The starting design was an antibody Fv, with heavy (HC) and light (LC) chains, modelled against a hexapeptide-repeat transferase from Flavobacterium urumqiense.

Target: MVLDRLLFIIYGVELMSFSVNVKHLSMTHPGGVLLGGNGIYSEGRVVIMSGVKFGGKSPSDPLYKEKHQIQRVFELGDNVVIGTSSVVLGPITICDNVTIAAMSLVNKSITEPGIYAGIPAKKLSDKITYEWL

Starting design: VH: EVQLQQSGADLVKPGASVKLSCTASGFTYDEYLMHWVKQRPEQGLEWIGRIDMEEGNTKYDPKFQGKATITTDTSSNTAYLQLSSLTSEDTAVYYCASTPIVLPGSMNYWGQGTSVTVSS VL: DIQMTQSPASLSASVGETVTITCRASGNIHDYLAWYQQKQGKSPQLLVYSGSVLADGVPSRFSGSGSGTQYSLKINSLQPEDFGSYYCQHGRIDSSTFGGGTKLEIK

The two are predicted to dock like this:
Amino acid sequence: MVLDRLLFIIYGVELMSFSVNVKHLSMTHPGGVLLGGNGIYSEGRVVIMSGVKFGGKSPSDPLYKEKHQIQRVFELGDNVVIGTSSVVLGPITICDNVTIAAMSLVNKSITEPGIYAGIPAKKLSDKITYEWL
Amino acid sequence: EVQLQQSGADLVKPGASVKLSCTASGFTYDEYLMHWVKQRPEQGLEWIGRIDMEEGNTKYDPKFQGKATITTDTSSNTAYLQLSSLTSEDTAVYYCASTPIVLPGSMNYWGQGTSVTVSS
Amino acid sequence: DIQMTQSPASLSASVGETVTITCRASGNIHDYLAWYQQKQGKSPQLLVYSGSVLADGVPSRFSGSGSGTQYSLKINSLQPEDFGSYYCQHGRIDSSTFGGGTKLEIK
């Protein structure tokens, strides 16, 4: 609670720490990041760049209630990088080894590693990057 | 209302191939995996592999690499399991099972199973 | 490369008893654990997902618990329809592994 308020004051990051369960979270430039209370889960390494927003498609979306109950509306794999000012709409699953380029809309689950970009995001390449970790 | 309907039983000779089908209906979501699971008589469950029903990418258990090929026909919501170079070890019931991608890890719906018997 | 060890392999119990089946993983599986019931001659049916969440339509006498590497399925007040085989399973989107199974028989 106190730490959540300090993060907002110091960095402009809106989060509810009870809903964030990421083993290794990196936010080197966290300004404008919205994590919310829907539940963001990863057992691995996640990089969230500045201005990234995690939002909901709709509370009536299939399986939203089930995912919210377990606090995993956003399920992210290991080595997931979400580029500056991208929007991720849940409920969603992103597999291991995915890089989302800046200013992308991720509105569908990703089950194949690679680099994704655009509005909506599409796969650009099979390349797996580790440079942001 | 969700149904996974599998093709009928097969009796086949060693060395042949067989292609099983699993047709899905009644889902309220479009992002799901279809798994194939083997169960030999009086034995447990063995995972063969899965396919992303929209994107078509596959993953296999190493034990089934080269034995099994999983494909999909997205227009008919049908997944296929092809088993090649059949031996008596392939005699089993084969199930299809679905996993919603946004709630990964569990197989929420199962087909009725297809019995494959390999006899000489 | 996660291996699942399920115990016991078989279990005899009477109607009305409470039983517990255990599944141990070779590494942390982060609640990616499901339980299935398979009655003789039938397909498996999902009982529990995410370690502890009951699937729709599953009676409340079933409960899942555990974390990390050890998970349990508890069946309170056994009913005649509960006898059959039970399997744990771990997986996400790229692979899946089943436990060896537990045959629950009437005493």

Numbering runs sequentially along each chain. The third HC loop lay against target helix residues Leu63 and Lys67 and reached Pro91 and Thr93. HC Glu31, Asp52, Glu54 and Asn57 made polar contacts along target Lys108 to Glu112, while the LC met target Tyr41, Glu43, Arg72 and Glu75. All structures and binding changes were computed, not measured.

## Candidate 1

The HC Thr28Ile + Asn57Gly + Pro104Leu variant was a worse predicted binder than the starting design, the current lead. Glycine, lacking a side chain, lost HC Asn57's hydrogen bonds to target Thr111, a plausible cost. HC Leu104 packed on target Thr93 instead of Glu75, and HC Ile28 found no lasting contact.

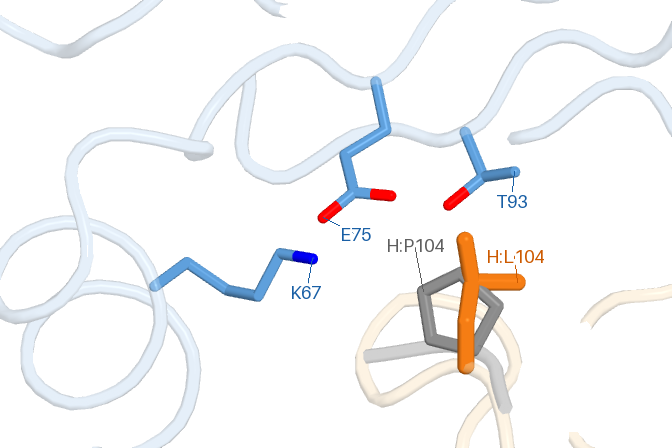
HC Pro104Leu near target Lys67, Glu75 and Thr93, with old side chains gray, new ones orange and target residues blue. Each close-up shows one of several predicted models, with close polar atoms joined by dashes; the description keeps to bonds found in a majority of the models.

## Candidate 2

Swapping in HC Glu54Gln + HC Leu103Trp + LC Ile93Thr weakened predicted binding. Neutral HC Gln54 lost the salt bridge to target Lys108, and bulky HC Trp103 shifted from target Leu63 toward Glu66 and Ile70. The smaller, polar LC Thr93 only grazed target Thr93 and Cys95, where isoleucine had packed.

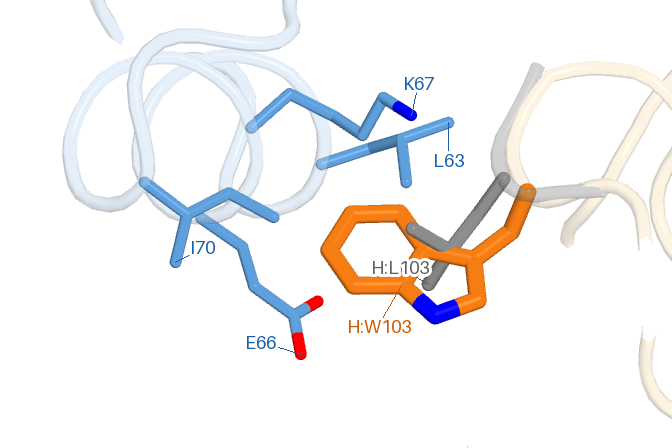
HC Leu103Trp near target Leu63, Glu66, Lys67 and Ile70.

## Candidate 3

Carrying HC Thr28Ser + HC Asp52Ser + LC Asp31Glu, the design was impaired in predicted binding. The longer LC Glu31 formed a salt bridge with target Arg72, but HC Ser52 lost the hydrogen bond to target Thr111, and LC Arg92 its bridge to target Asp96. HC position 28 remained peripheral.

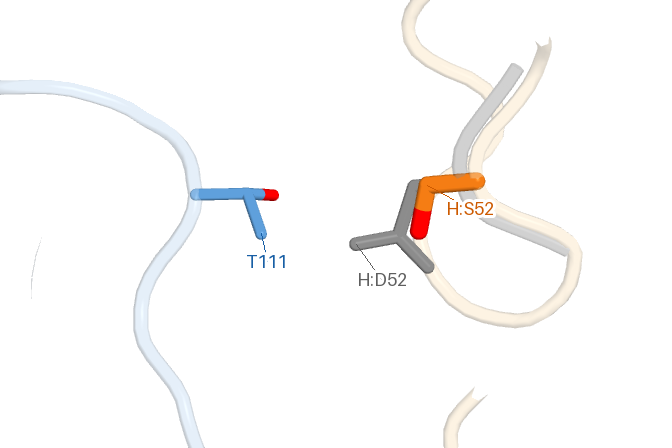
HC Asp52Ser beside target Thr111.

## Candidate 4

The HC Asn108Arg + LC Ile93Leu + LC Asp94Asn variant was a better predicted binder and became the current lead. HC Arg108 bridged to target Glu66, whereas the shorter, neutral asparagine had had no partner. LC Leu93 kept packing on target Thr93 and Cys95, and LC Asn94 removed a charge near an acidic surface. Any of these could have helped.

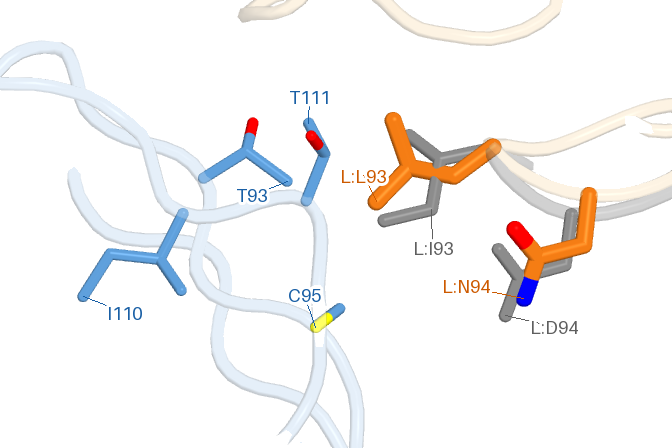
LC Ile93Leu + Asp94Asn near target Thr93, Cys95 and Thr111.

## Candidate 5

Swapping in HC Val102Glu + Leu103Val strengthened predicted binding, and both swaps were carried forward. HC Glu102 kept the backbone hydrogen bond to target Lys67 but lost packing on Lys67 and Ile92, while HC Val103 lost target Glu66. HC Pro104 regained target Glu75 and LC His30 its hydrogen bond to target Glu43, but the contacts did not clearly explain the gain.

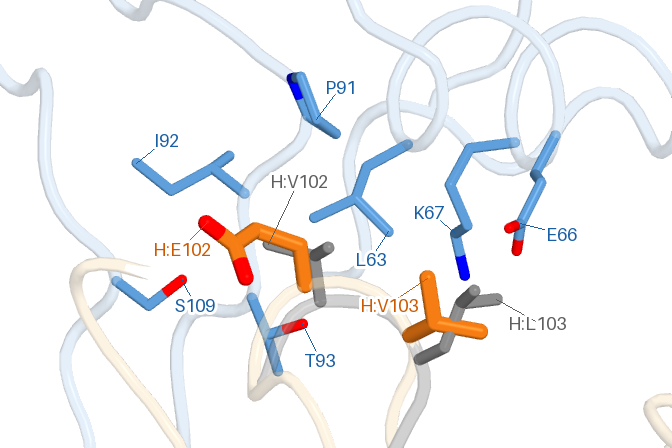
HC Val102Glu + Leu103Val near target Leu63, Lys67 and Pro91.

## Candidate 6

Carrying HC Thr28Asp + Val103Leu, the design was greatly impaired in predicted binding. HC Asp28 newly packed on target Pro62, and HC Leu103 added target Leu63 and Glu66. Despite this extra packing, LC Asp56 now lay near target Glu66, a possible repulsion that hardly explained so large a loss.

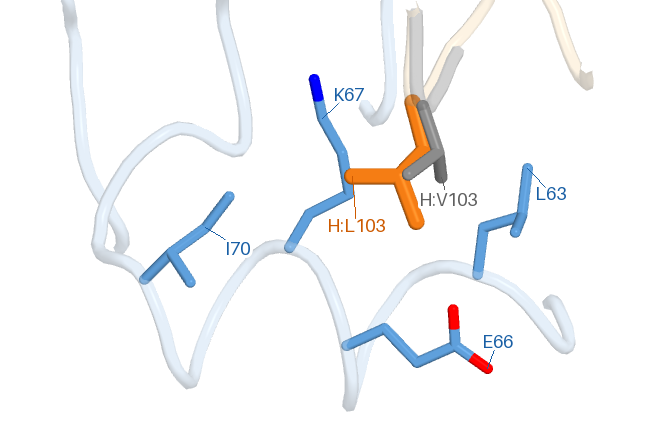
HC Val103Leu near target Leu63, Glu66, Lys67 and Ile70.

## Candidate 7

The HC Arg108Asn + LC Arg92Tyr variant was a far worse predicted binder and could not be placed reliably on the target. In the current lead, these arginines had bridged to target Glu66 and Glu75, respectively. Removing both positive charges probably cost attraction to this acidic surface.

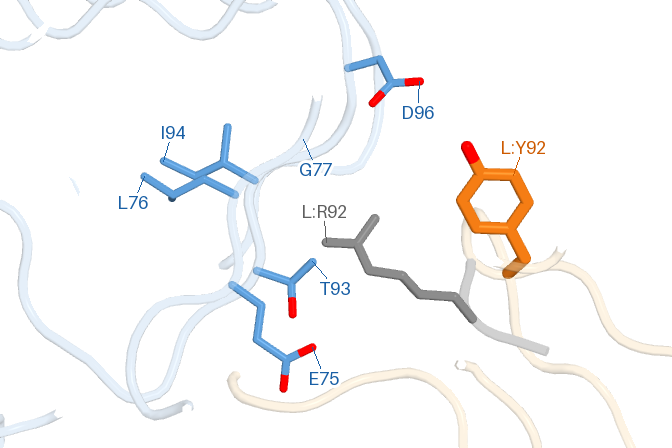
LC Arg92Tyr near target Glu75, Thr93 and Asp96.

## Candidate 8

Swapping in LC Asp31Lys + Ser50Asp weakened predicted binding sharply. The charge reversal at LC 31 removed a salt bridge that the current lead made with target Arg72. LC Asp50, replacing a serine that brushed target Ile70, put negative charge near target Glu75. Both charges appeared mismatched to their surroundings.

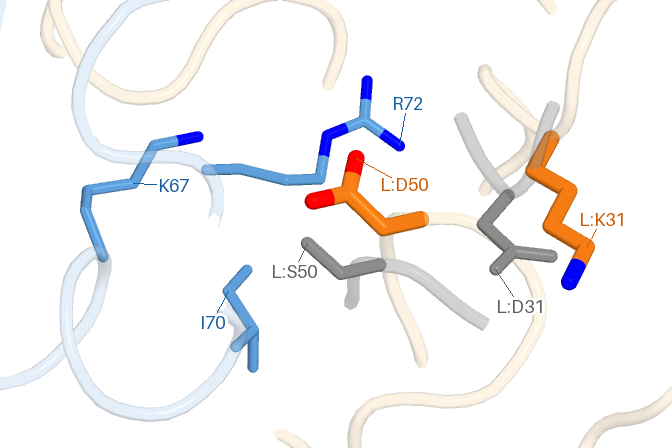
LC Asp31Lys + Ser50Asp near target Lys67, Ile70 and Arg72.

## Candidate 9

Carrying HC Glu31Ile + LC Ser50Ala + LC Arg92Leu, the design was severely impaired in predicted binding, with no dependable pose. Nonpolar side chains could replace neither HC Glu31's hydrogen bonds to target Ser109 nor LC Arg92's bridge to target Glu75. These seemed likelier causes than the change at lightly engaged LC 50.

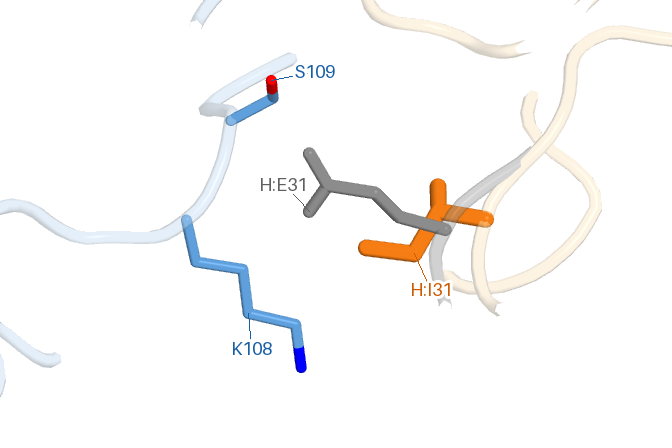
HC Glu31Ile beside target Lys108 and Ser109.

## Candidate 10

The HC Ile101Thr + HC Glu102Tyr + LC Ser50Met variant was a far worse predicted binder. HC Tyr102 added packing on target Ile92, and LC Met50 on target Arg72. However, the smaller HC Thr101 stopped packing on target Ser109, and HC Glu31 lost its hold on that serine's side chain, which may have outweighed the additions.

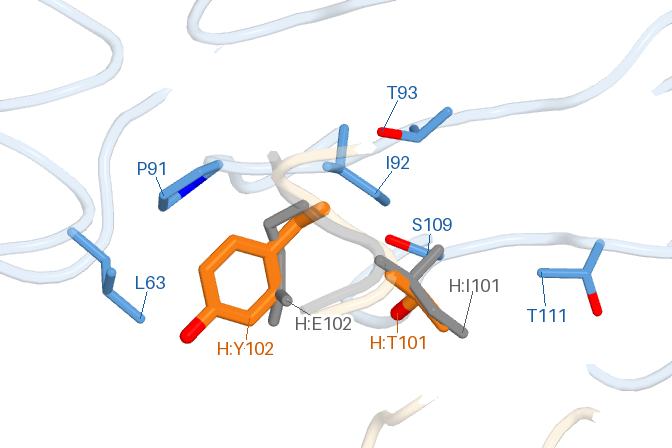
HC Ile101Thr + Glu102Tyr near target Leu63, Ile92, Ser109 and Thr111.

## Candidate 11

Swapping in HC Glu102Pro + Val103Leu + Pro104Leu weakened predicted binding. The three residues kept their contacts and added packing on target Ile92, Leu63 and Thr93, respectively, so contacts did not explain the decline. Relocating a rigid proline may have strained the loop.

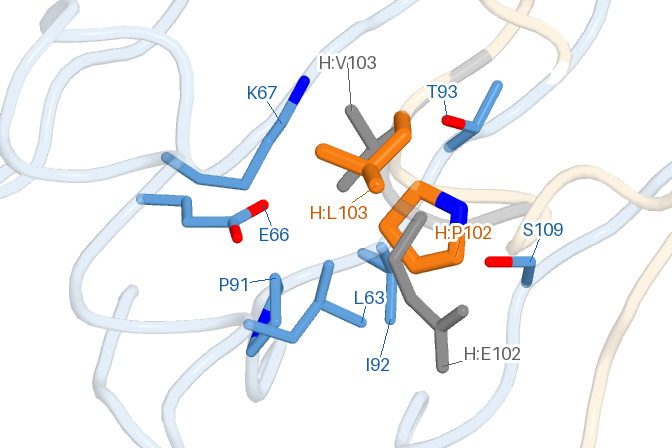
HC Glu102Pro + Val103Leu near target Leu63, Lys67 and Ile92.

## Candidate 12

Carrying HC Glu54Asp + HC Asn57Arg + LC Tyr49Asp, the design was greatly impaired in predicted binding. The shorter HC Asp54 no longer reached target Lys108. HC Arg57 bridged to target Glu112 but lost the Thr111 hydrogen bonds and approached positive Lys123. LC Asp49 exchanged a hydrogen bond to target Glu66 for likely repulsion, and HC Glu31 disengaged from target Ser109.

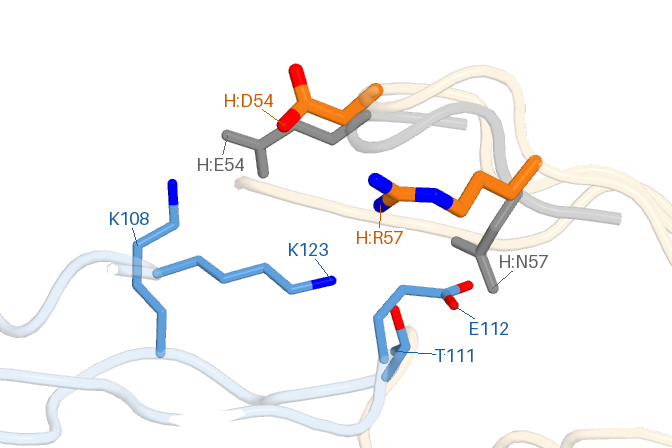
HC Glu54Asp + Asn57Arg near target Lys108, Thr111, Glu112 and Lys123.

## Candidate 13

The HC Thr99Ala + Glu102Val + Val103Leu variant was a better predicted binder and became the current lead. Restored HC Val102 again packed on target Lys67 and Ile92, and HC Leu103 on target Glu66. The sequence differed from candidate 4 only by HC Ala99, which therefore accounted for the advance over that design. Neither threonine nor alanine contacted the target steadily there, suggesting an effect on loop shape.

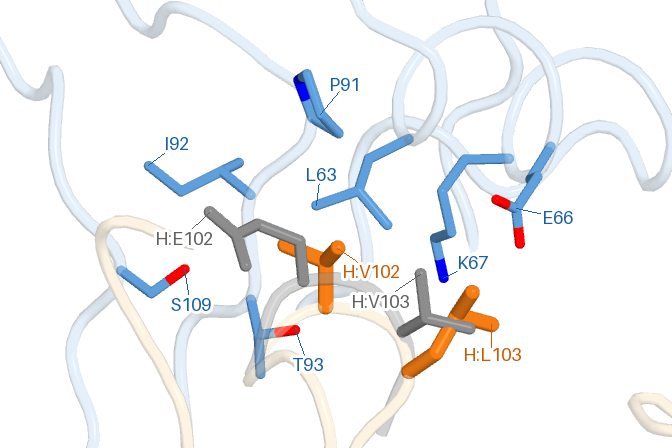
HC Glu102Val + Val103Leu near target Leu63, Glu66, Lys67 and Ile92.

## Candidate 14

Swapping in HC Asp52Ser + Glu54Asn left predicted binding about the same, and the current lead was retained. The hydrogen bond to target Thr111 and the salt bridge to target Lys108 both disappeared. Neighbouring HC Glu55 took up hydrogen bonding to target Thr111, perhaps compensating.

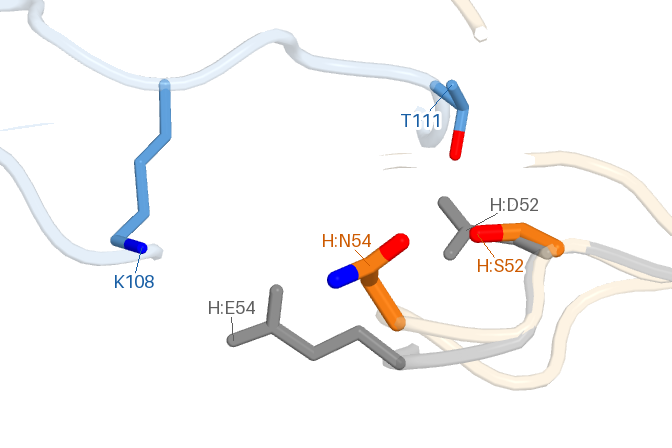
HC Asp52Ser + Glu54Asn near target Lys108 and Thr111.

## Candidate 15

Carrying HC Leu103Lys + LC Tyr32Leu + LC Ser50Arg, the design was severely impaired in predicted binding, and its placement was uncertain. Leucine lacked the ring and hydroxyl with which LC Tyr32 had engaged target Tyr41 and Glu75. The other swaps put long, positive side chains where HC Leu103 had packed on target Lys67 and LC Ser50 on target Ile70, possibly causing repulsion or crowding.

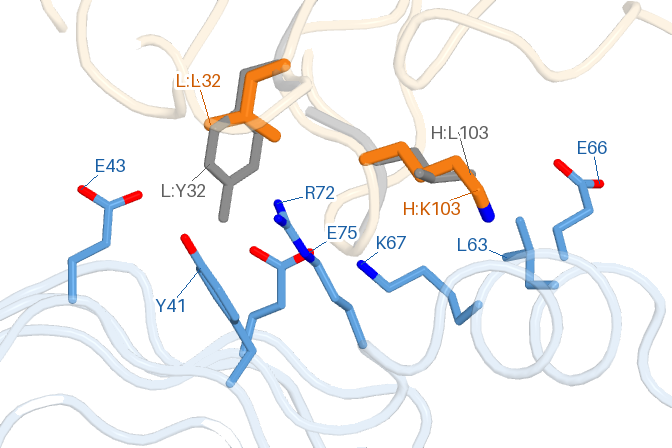
LC Tyr32Leu + HC Leu103Lys, laid onto the current lead's pose, near target Tyr41, Lys67 and Glu75.

## Candidate 16

The HC Ile101Tyr + LC Asp31Asn + LC Val53Ser variant was a far worse predicted binder. HC Tyr101 kept isoleucine's contacts, but HC Glu31 lost target Ser109, perhaps displaced by the larger ring. LC Asp56 also approached like-charged target Glu66. The swapped LC positions made only glancing contacts or none, before and after.

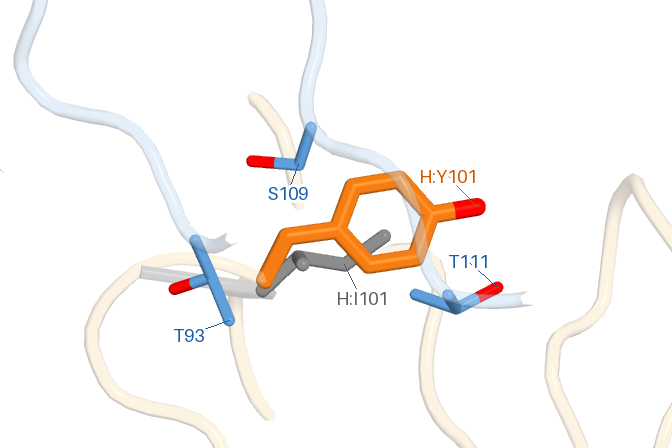
HC Ile101Tyr near target Thr93, Ser109 and Thr111.

## Candidate 17

Swapping in LC Asp31Glu + Leu93Ile weakened predicted binding. LC Glu31 bridged to target Arg72, again without a net benefit, as in candidate 3. LC Ile93 kept target Thr111 but lost Cys95, suggesting that leucine's branching fitted this patch better.

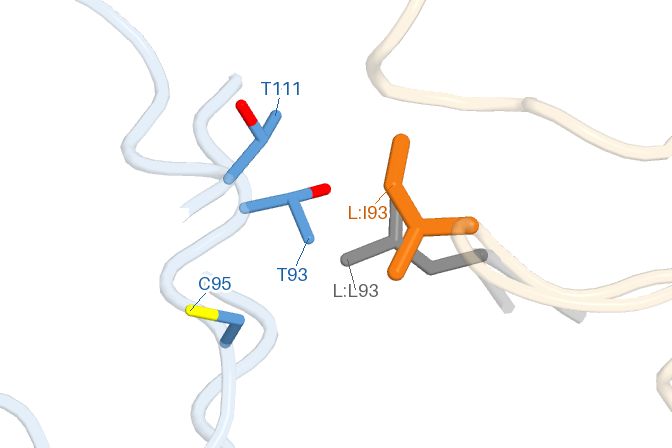
LC Leu93Ile near target Thr93, Cys95 and Thr111.

## Final design and interface preferences

Candidate 13 was the best overall, with a confidently modelled interface and far better predicted binding than the start. It carried HC Thr99Ala + HC Asn108Arg + LC Ile93Leu + LC Asp94Asn.

Final design: VH: EVQLQQSGADLVKPGASVKLSCTASGFTYDEYLMHWVKQRPEQGLEWIGRIDMEEGNTKYDPKFQGKATITTDTSSNTAYLQLSSLTSEDTAVYYCASAPIVLPGSMRYWGQGTSVTVSS VL: DIQMTQSPASLSASVGETVTITCRASGNIHDYLAWYQQKQGKSPQLLVYSGSVLADGVPSRFSGSGSGTQYSLKINSLQPEDFGSYYCQHGRLNSSTFGGGTKLEIK

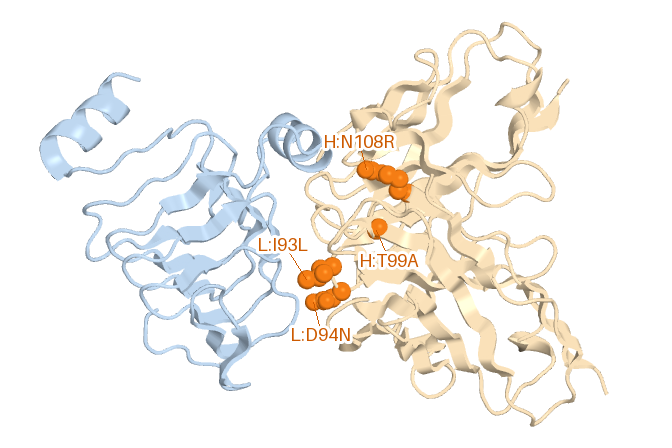
The final complex, with the target pale blue, the binder pale orange and side chains differing from the start as orange spheres.

Because swaps came in groups, most individual preferences remained inferences. The predictions favored a compact, nonpolar centre: alanine at HC 99, isoleucine at HC 101 against target Ser109 and Thr111, and valine and leucine at HC 102 and 103 against the target helix, although a glutamate and valine pair also served there. Beside this centre, they favored LC Leu93 on target Cys95 and LC Tyr32 on target Tyr41 and Glu75.

Around the edge, they favored arginines at HC 108, facing target Glu66, and LC 92, facing target Glu43 or Glu75. Hydrogen bonds from HC Glu31 to target Ser109 and from HC Asn57 to target Thr111 appeared worth preserving, whereas HC Asp52 and Glu54 could be replaced together.

The predictions disfavored variants with acidic side chains at LC 49 or 50, near target Glu66 and Glu75, with aromatic rings at HC 101 to 103, or without HC Pro104. Extra packing or a new salt bridge was no guarantee of better predicted binding.